# Designing an antibody against a Peptococcus biotin-requiring enzyme

The target, a biotin-requiring enzyme from Peptococcus (possibly one domain of it): MTTLQMPQLSDDMTEALLCAWLVDEGAHFSAGEALYEVETDKVVAQIEADHAGTLLRQLAEAGEPVPCGADVAEVRYDDR

The starting antibody Fv, numbered sequentially along each chain: VH: DVQLQESGPSLVKPSQTLSLTCSVTGDSVSTKTYSWIRKFPGNRLEYMGFVFYDGDAYYNPSLKSRISITRDTSKNQYYLDLNSVTTEDTATYYCANFPLKYWGQGTLVTVSA VL: DIVLTQSPATLSVTPGNSVSLSCRASQSIDRQLHWYQQKSHESPRLLIKYAKTLESGIPSRFSGSGSGTDFTLSINSVETEDFGMYFCQQKYSLPFTFGGGTKLEIK

Folding the sequences together gives this model.
Amino acid sequence: MTTLQMPQLSDDMTEALLCAWLVDEGAHFSAGEALYEVETDKVVAQIEADHAGTLLRQLAEAGEPVPCGADVAEVRYDDR
Amino acid sequence: DVQLQESGPSLVKPSQTLSLTCSVTGDSVSTKTYSWIRKFPGNRLEYMGFVFYDGDAYYNPSLKSRISITRDTSKNQYYLDLNSVTTEDTATYYCANFPLKYWGQGTLVTVSA
Amino acid sequence: DIVLTQSPATLSVTPGNSVSLSCRASQSIDRQLHWYQQKSHESPRLLIKYAKTLESGIPSRFSGSGSGTDFTLSINSVETEDFGMYFCQQKYSLPFTFGGGTKLEIK
Repeated sequence: MTTLQMPQLSDDMTEALLCAWLVDEGAHFSAGEALYEVETDKVVAQIEADHAGTLLRQLAEAGEPVPCGADVAEVRYDDR
Repeated sequence: DVQLQESGPSLVKPSQTLSLTCSVTGDSVSTKTYSWIRKFPGNRLEYMGFVFYDGDAYYNPSLKSRISITRDTSKNQYYLDLNSVTTEDTATYYCANFPLKYWGQGTLVTVSA
Repeated sequence: DIVLTQSPATLSVTPGNSVSLSCRASQSIDRQLHWYQQKSHESPRLLIKYAKTLESGIPSRFSGSGSGTDFTLSINSVETEDFGMYFCQQKYSLPFTFGGGTKLEIK
């Protein structure tokens, strides 16, 4: 199992608002699929999966500000 | 409108295999993870295991080699097989989605000689 | 396995009064604690997820609090439809486990 962290989308970013989950707990996702949506004062971005897998836990809630580097999700990647 | 419904026998003899079916509508077993839970007399709940979209499964270690959870994507169903049952396996069996938001109605299975 | 201990085992209350139900985990589970209601002859119903978040469609008289090992489900002004069993459940580590339940009954 792998824990995913909030990425730093720009050099001066310290946190982002988690706007929405796009994948439910227990759902399979493909590589490149958007997992959740975030917002900063500069951008709205969708955070995409690096590999296909299953979302096991949502560690942050929609509407919550999340610091860069904080845990956001626990996933199980497909064997590849 | 996700709906789950358990089906199978209500009476099983000791040493036999308990086999149940969960029929899923409004969602897909080929893209989501689904669970089996049971409730014993006395209101104790046990999370038995779950099956991933690709047919791989997790089993509670307490059930170890006795349990198998499988699926048939063409019928949009998933299944519980519990081998070598004893009277201690008498319980109400539920199917549910992985988040445990949608549950079947439950089916009482009695293990008795 | 993570053990969840619920107390009291039975709670008798007159409708209109408020109650609190306790769930204690054998180790820290952060906020990965969920609450379910189960009435006689019904399937469990999700009430609270992640210790504090009210599920859509659940009356606001229900609330959750706690983090780590000590969690509370509160019902403000109990109504007659609230009587039944209440279970906590952890999703912090496999195997996921449930508490032994609290029975809420009419006094």

All structures and binding effects here come from computation, not measurement.

## The heavy-chain loops and their light-chain neighbours

Problem: In the first trial, what do heavy-chain F52W+F98R and light-chain T53Y do together?

Solution: They are predicted to be severely damaging. Heavy-chain F52 originally rests against target T54, L56 and R76, and F98 against E25, G26 and L56, while light-chain T53 hydrogen-bonds to target E61. The variant has no reliable pose. Added bulk or charge may disrupt the fit, but no swap can be singled out.

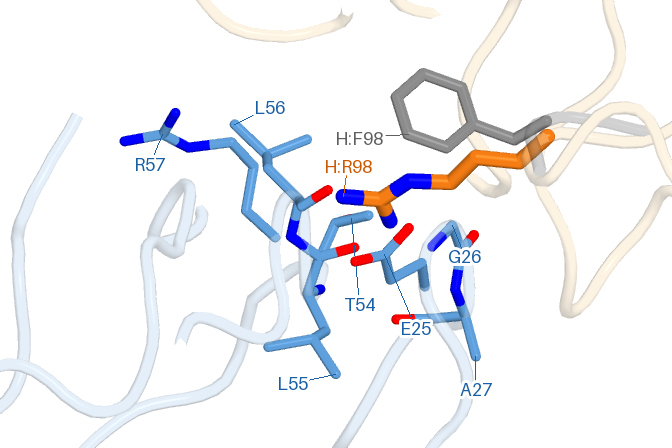
Heavy-chain F98R overlaid on the earlier pose near target E25, G26 and L56, with the old side chain gray, the new orange and the target blue. The close-ups each come from a single predicted structure, whose polar contacts are dashed; the text follows the consensus of the predictions, so the two can differ.

Problem: How does heavy-chain F52I, in CDR-H2, fare alone?

Solution: Predicted affinity decreases, and placement becomes uncertain. Isoleucine is still hydrophobic, but its shorter, branched shape probably covers target T54, L56 and R76 less well than a flat ring.

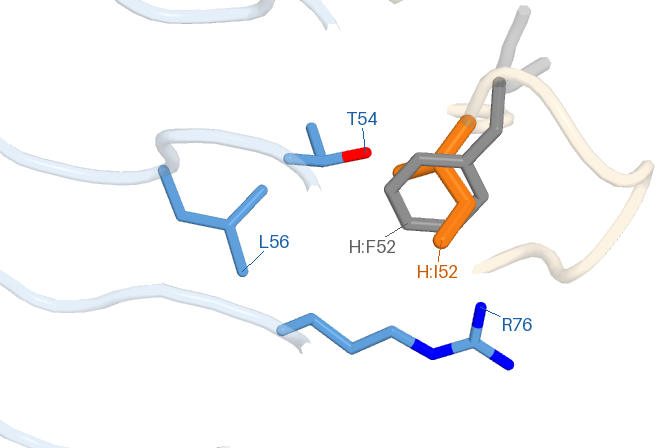
Heavy-chain F52I beside target T54, L56 and R76.

Problem: What about heavy-chain T33I+P99S, in CDR-H1 and CDR-H3?

Solution: This is a poorer predicted binder, without a dependable pose. In the baseline, T33 hydrogen-bonds to target G26 through both backbone and side chain, and P99 leans on target E25. Either swap could be responsible.

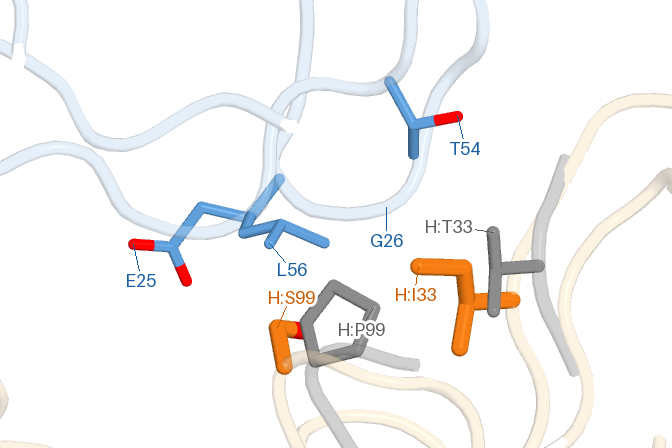
Heavy-chain T33I+P99S near target E25 and G26.

Problem: What follows from heavy-chain Y53L with light-chain T53N?

Solution: The modelled interface deteriorates sharply, leaving no trustworthy pose. Heavy-chain Y53 both touches and hydrogen-bonds to target H28 and D78, and leucine's side chain cannot make such bonds. The light-chain bond to target E61 is also at stake, so the cause stays open.

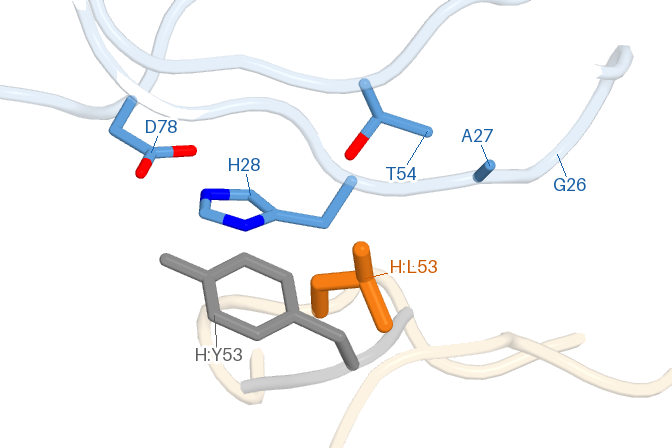
Heavy-chain Y53L overlaid on the earlier pose near target H28 and D78.

Problem: What does heavy-chain T33I do by itself?

Solution: It is predicted to be deleterious. The pose is uncertain, but isoleucine lacks the hydroxyl that threonine offers to the backbone of target G26, a likely cost.

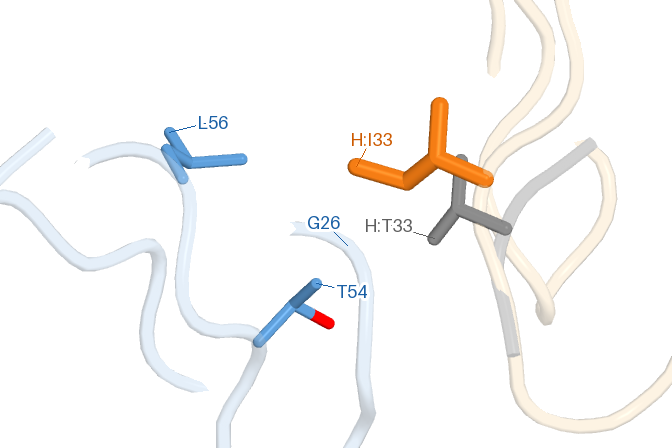
Heavy-chain T33I near target G26, T54 and L56.

Problem: And heavy-chain T33N?

Solution: Predicted affinity decreases steeply, again with no settled pose. Asparagine can form hydrogen bonds, so polarity alone seems insufficient. Its longer amide may not suit the close approach to target G26.

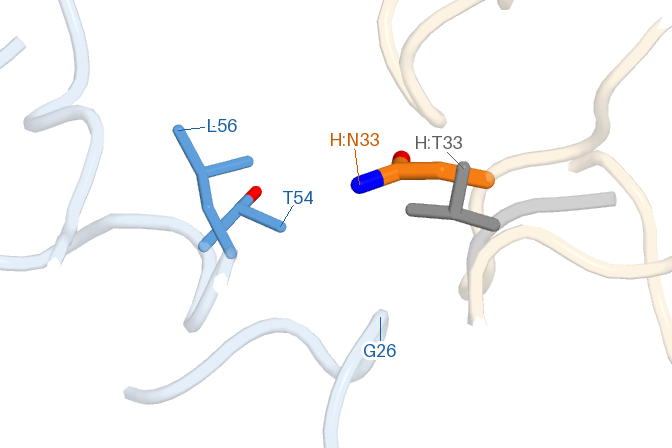
Heavy-chain T33N near target G26, T54 and L56.

Problem: How do heavy-chain Y53T+F98W and light-chain Y50H compare with the baseline?

Solution: The combination is predicted to be neutral and is not kept. Heavy-chain T53 still touches target H28, but trades tyrosine's hydrogen bonds for one to target T54. Heavy-chain W98 adds a bond to the target L56 backbone, and light-chain H50 bonds to target E61 as well as E25.

Meanwhile, heavy-chain F52 leaves target T54, and light-chain R31 and K91 lose their salt bridges to target E61 and E25, respectively. Gains and losses appear to cancel.

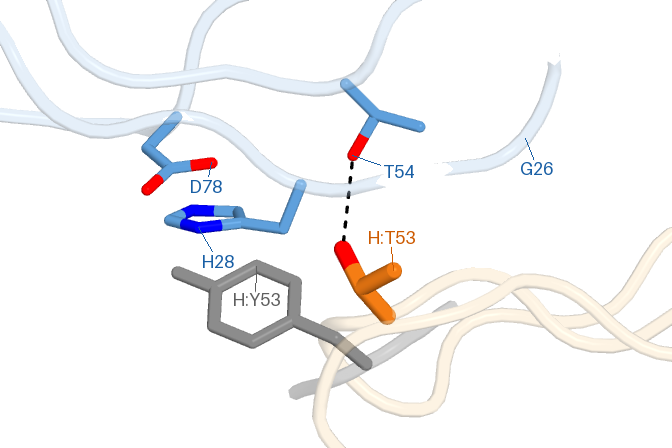
Heavy-chain Y53T near target H28, T54 and D78.

## Around the target's strands

Problem: What happens with light-chain Q32F, in CDR-L1?

Solution: The modelled interface improves greatly, and this becomes the baseline. Glutamine only grazes target Q58 and L59, whereas phenylalanine settles against R57 and L59. The ring probably fills an underused space, burying leucine and the greasy stem of arginine.

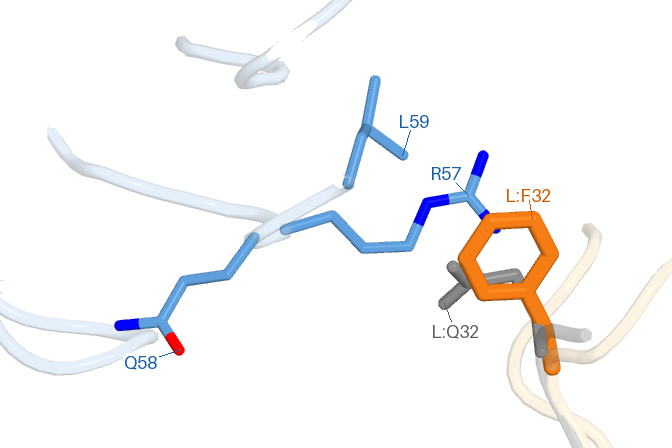
Light-chain Q32F beside target R57, Q58 and L59.

Problem: What does heavy-chain D56Y, in CDR-H2, bring?

Solution: Predicted affinity decreases. Aspartate forms a salt bridge with target R76, while tyrosine merely lies against it. Charge pairing seems worth more here than extra surface.

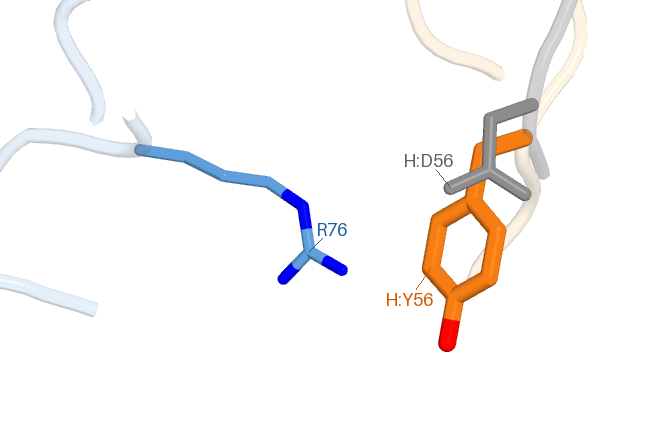
Heavy-chain D56Y beside target R76.

Problem: How does heavy-chain T33I fare on the current baseline?

Solution: It is predicted to be strongly damaging. Isoleucine keeps the backbone pairing with target G26 and gains contact with target T54, but the side-chain hydrogen bond to G26 disappears. That supports a role for threonine's hydroxyl.

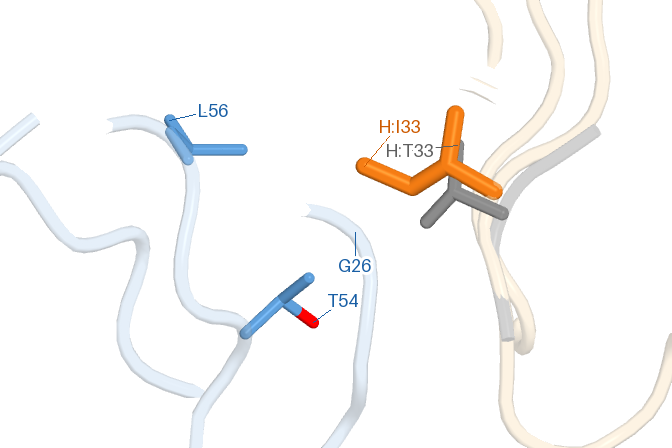
Heavy-chain T33I near target G26, T54 and L56.

Problem: What about heavy-chain V29I+T31S with light-chain F32Q?

Solution: The result is a much poorer predicted binder, with no reliable pose. In the baseline, heavy-chain V29 has no steady target contact and T31 binds target H28 through its backbone. Removing the light-chain ring from target R57 and L59 is the likeliest cause, given the earlier single swap, though the others may contribute.

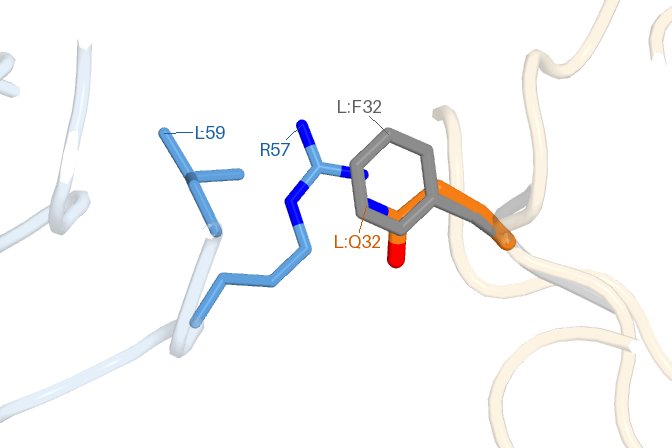
Light-chain F32Q overlaid on the earlier pose near target R57 and L59.

Problem: What comes of heavy-chain T31W+Y53H with light-chain K91P?

Solution: The modelled interface deteriorates badly, and placement is uncertain. Heavy-chain T31 and Y53 both engage target H28 in the baseline, and light-chain K91 now makes a backbone hydrogen bond to target R57. Proline could distort that loop, tryptophan could crowd its neighbours, or histidine could fall short of target D78.

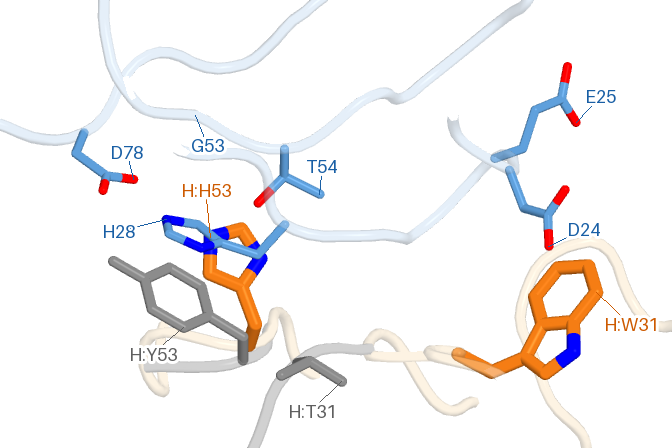
Heavy-chain T31W+Y53H overlaid on the earlier pose near target H28, T54 and D78.

## The target's glutamates and nearby backbone

Problem: How do heavy-chain T33H+F98Y and light-chain Y50R fare?

Solution: They are predicted to be highly deleterious, yielding no credible pose. Heavy-chain T33 and F98 normally meet target G26, and light-chain Y50 hydrogen-bonds to target E25. Arginine might complement that glutamate, but any benefit could be masked by losing the threonine.

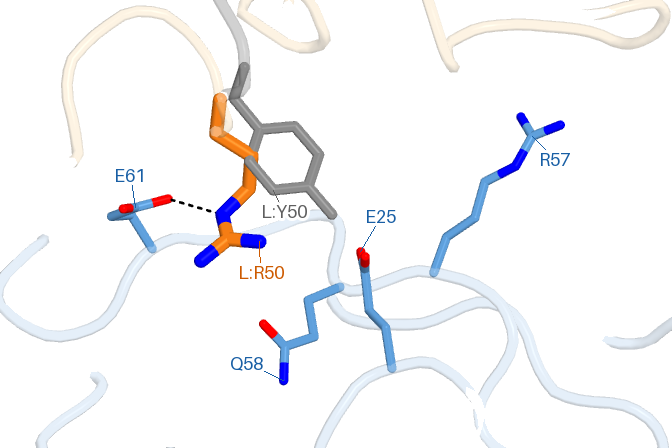
Light-chain Y50R near target E25, Q58 and E61.

Problem: What is the effect of heavy-chain K32N with light-chain T53R?

Solution: The pair is predicted to be advantageous and is carried forward. Heavy-chain N32 touches target A27 as lysine did. Light-chain R53 replaces a hydrogen bond to target E61 with a salt bridge and reaches the target Q58 backbone, although heavy-chain F98 slips off target E25. Arginine's length and charge plausibly help, but neither swap is tested alone.

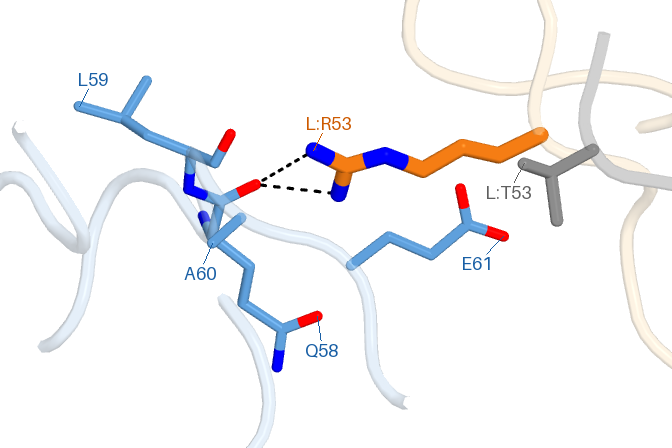
Light-chain T53R beside target Q58, L59 and E61.

Problem: What do heavy-chain T31R and light-chain K91R+Y92F do?

Solution: Predicted affinity increases, and all three join the baseline. Heavy-chain R31 retains the backbone bond to target H28, and light-chain R91 and F92 retain theirs to target R57. These unchanged contacts do not explain the gain.

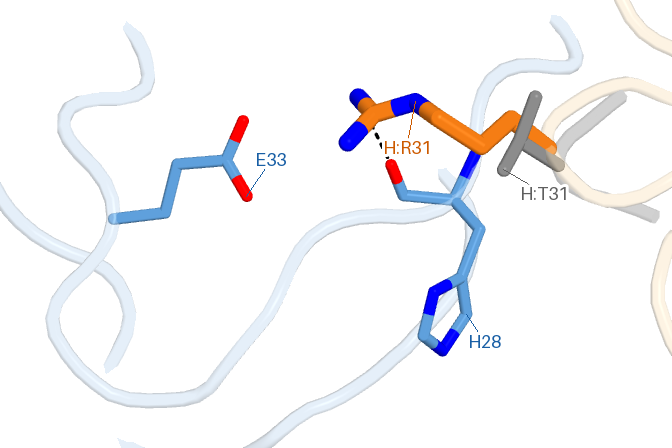
Heavy-chain T31R near target H28 and E33.

Problem: What about light-chain F92L, in CDR-L3?

Solution: It is predicted to be tolerated, with no real change, and the baseline stays. The backbone bond to target R57 survives, suggesting that a ring is optional here. Light-chain R53 loses its salt bridge to target E61 without evident cost.

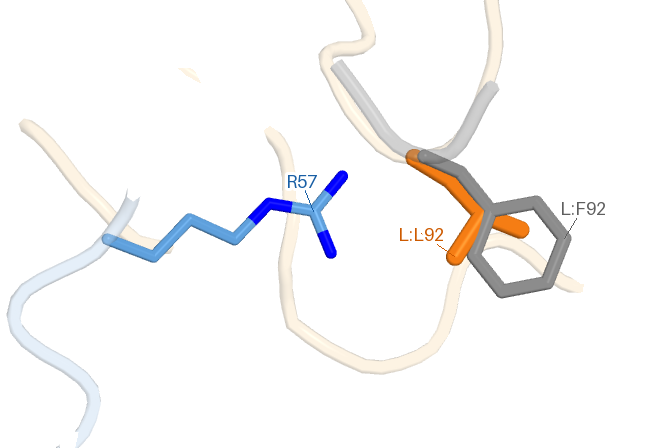
Light-chain F92L beside target R57.

Problem: What happens with heavy-chain T33S+F52Y and light-chain R53G?

Solution: Predicted affinity decreases dramatically. Heavy-chain S33 keeps threonine's bonds to target G26, and Y52 still covers target T54 and R76. Light-chain G53, however, loses the bonds to the target Q58 and L59 backbone and only brushes E61. Light-chain K49 also loses its salt bridge to target E25, and Y50 its bond to target Q58. This points toward the glycine without isolating it.

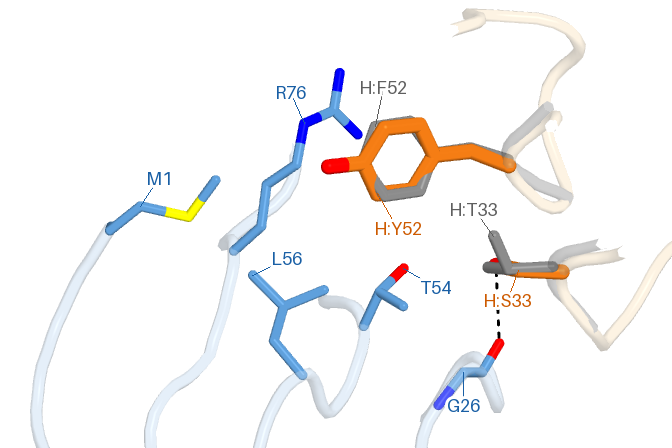
Heavy-chain T33S+F52Y near target G26, T54 and R76.

Problem: How does heavy-chain N32D+F52M+P99D compare?

Solution: It is a poorer predicted binder. M52 keeps contact with target T54 and R76, but D32 loosens from target A27 and D99 puts negative charge beside target E25. Heavy-chain D54 also ends up near target D78, while heavy-chain Y53 loses D78 and its bond to target H28. Repulsion between acids is a plausible contributor.

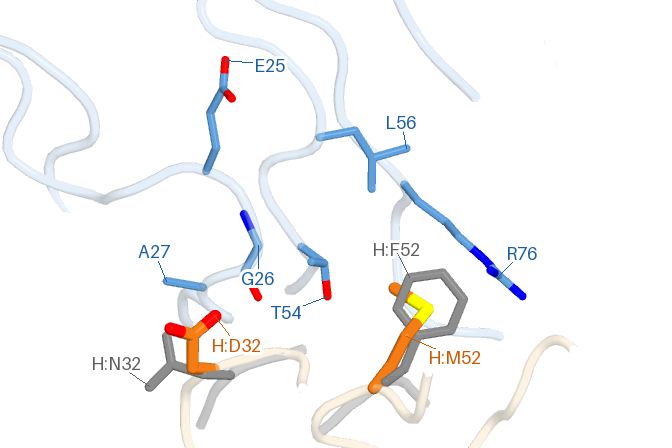
Heavy-chain N32D+F52M near target A27, T54 and R76.

## The whole interface

The best design carries heavy-chain T31R+K32N and light-chain Q32F+T53R+K91R+Y92F. It is a far better predicted binder than the start, with a confidently modelled interface.

Its sequence: VH: DVQLQESGPSLVKPSQTLSLTCSVTGDSVSRNTYSWIRKFPGNRLEYMGFVFYDGDAYYNPSLKSRISITRDTSKNQYYLDLNSVTTEDTATYYCANFPLKYWGQGTLVTVSA VL: DIVLTQSPATLSVTPGNSVSLSCRASQSIDRFLHWYQQKSHESPRLLIKYAKRLESGIPSRFSGSGSGTDFTLSINSVETEDFGMYFCQQRFSLPFTFGGGTKLEIK

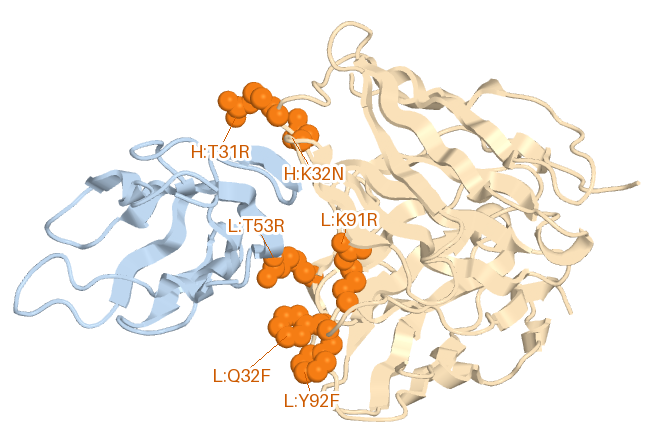
The final complex, with the target pale blue, the binder pale orange and the changed side chains as orange spheres.

On the heavy chain, the predictions favor a small hydroxyl side chain at 33 for target G26 and an acid at 56 for target R76. Phenylalanine at 52 covers target T54 and R76, tyrosine at 53 engages H28 and D78, and F98 and P99 line the patch around target E25, G26 and L56.

On the light chain, they favor phenylalanine at 32 against target R57 and L59, the clearest single gain. Less certainly, they favor arginine at 53 reaching target E61 and the nearby backbone, with light-chain K49 and Y50 holding target E25. Heavy-chain 31 and light-chain 91 and 92 bind through their backbones and allow some side-chain variety.

The predictions argue against isoleucine or asparagine at heavy-chain 33, isoleucine at heavy-chain 52 and tyrosine at heavy-chain 56. On the weaker evidence of combined swaps, they also discourage glycine at light-chain 53, proline at light-chain 91 and new acids near target E25.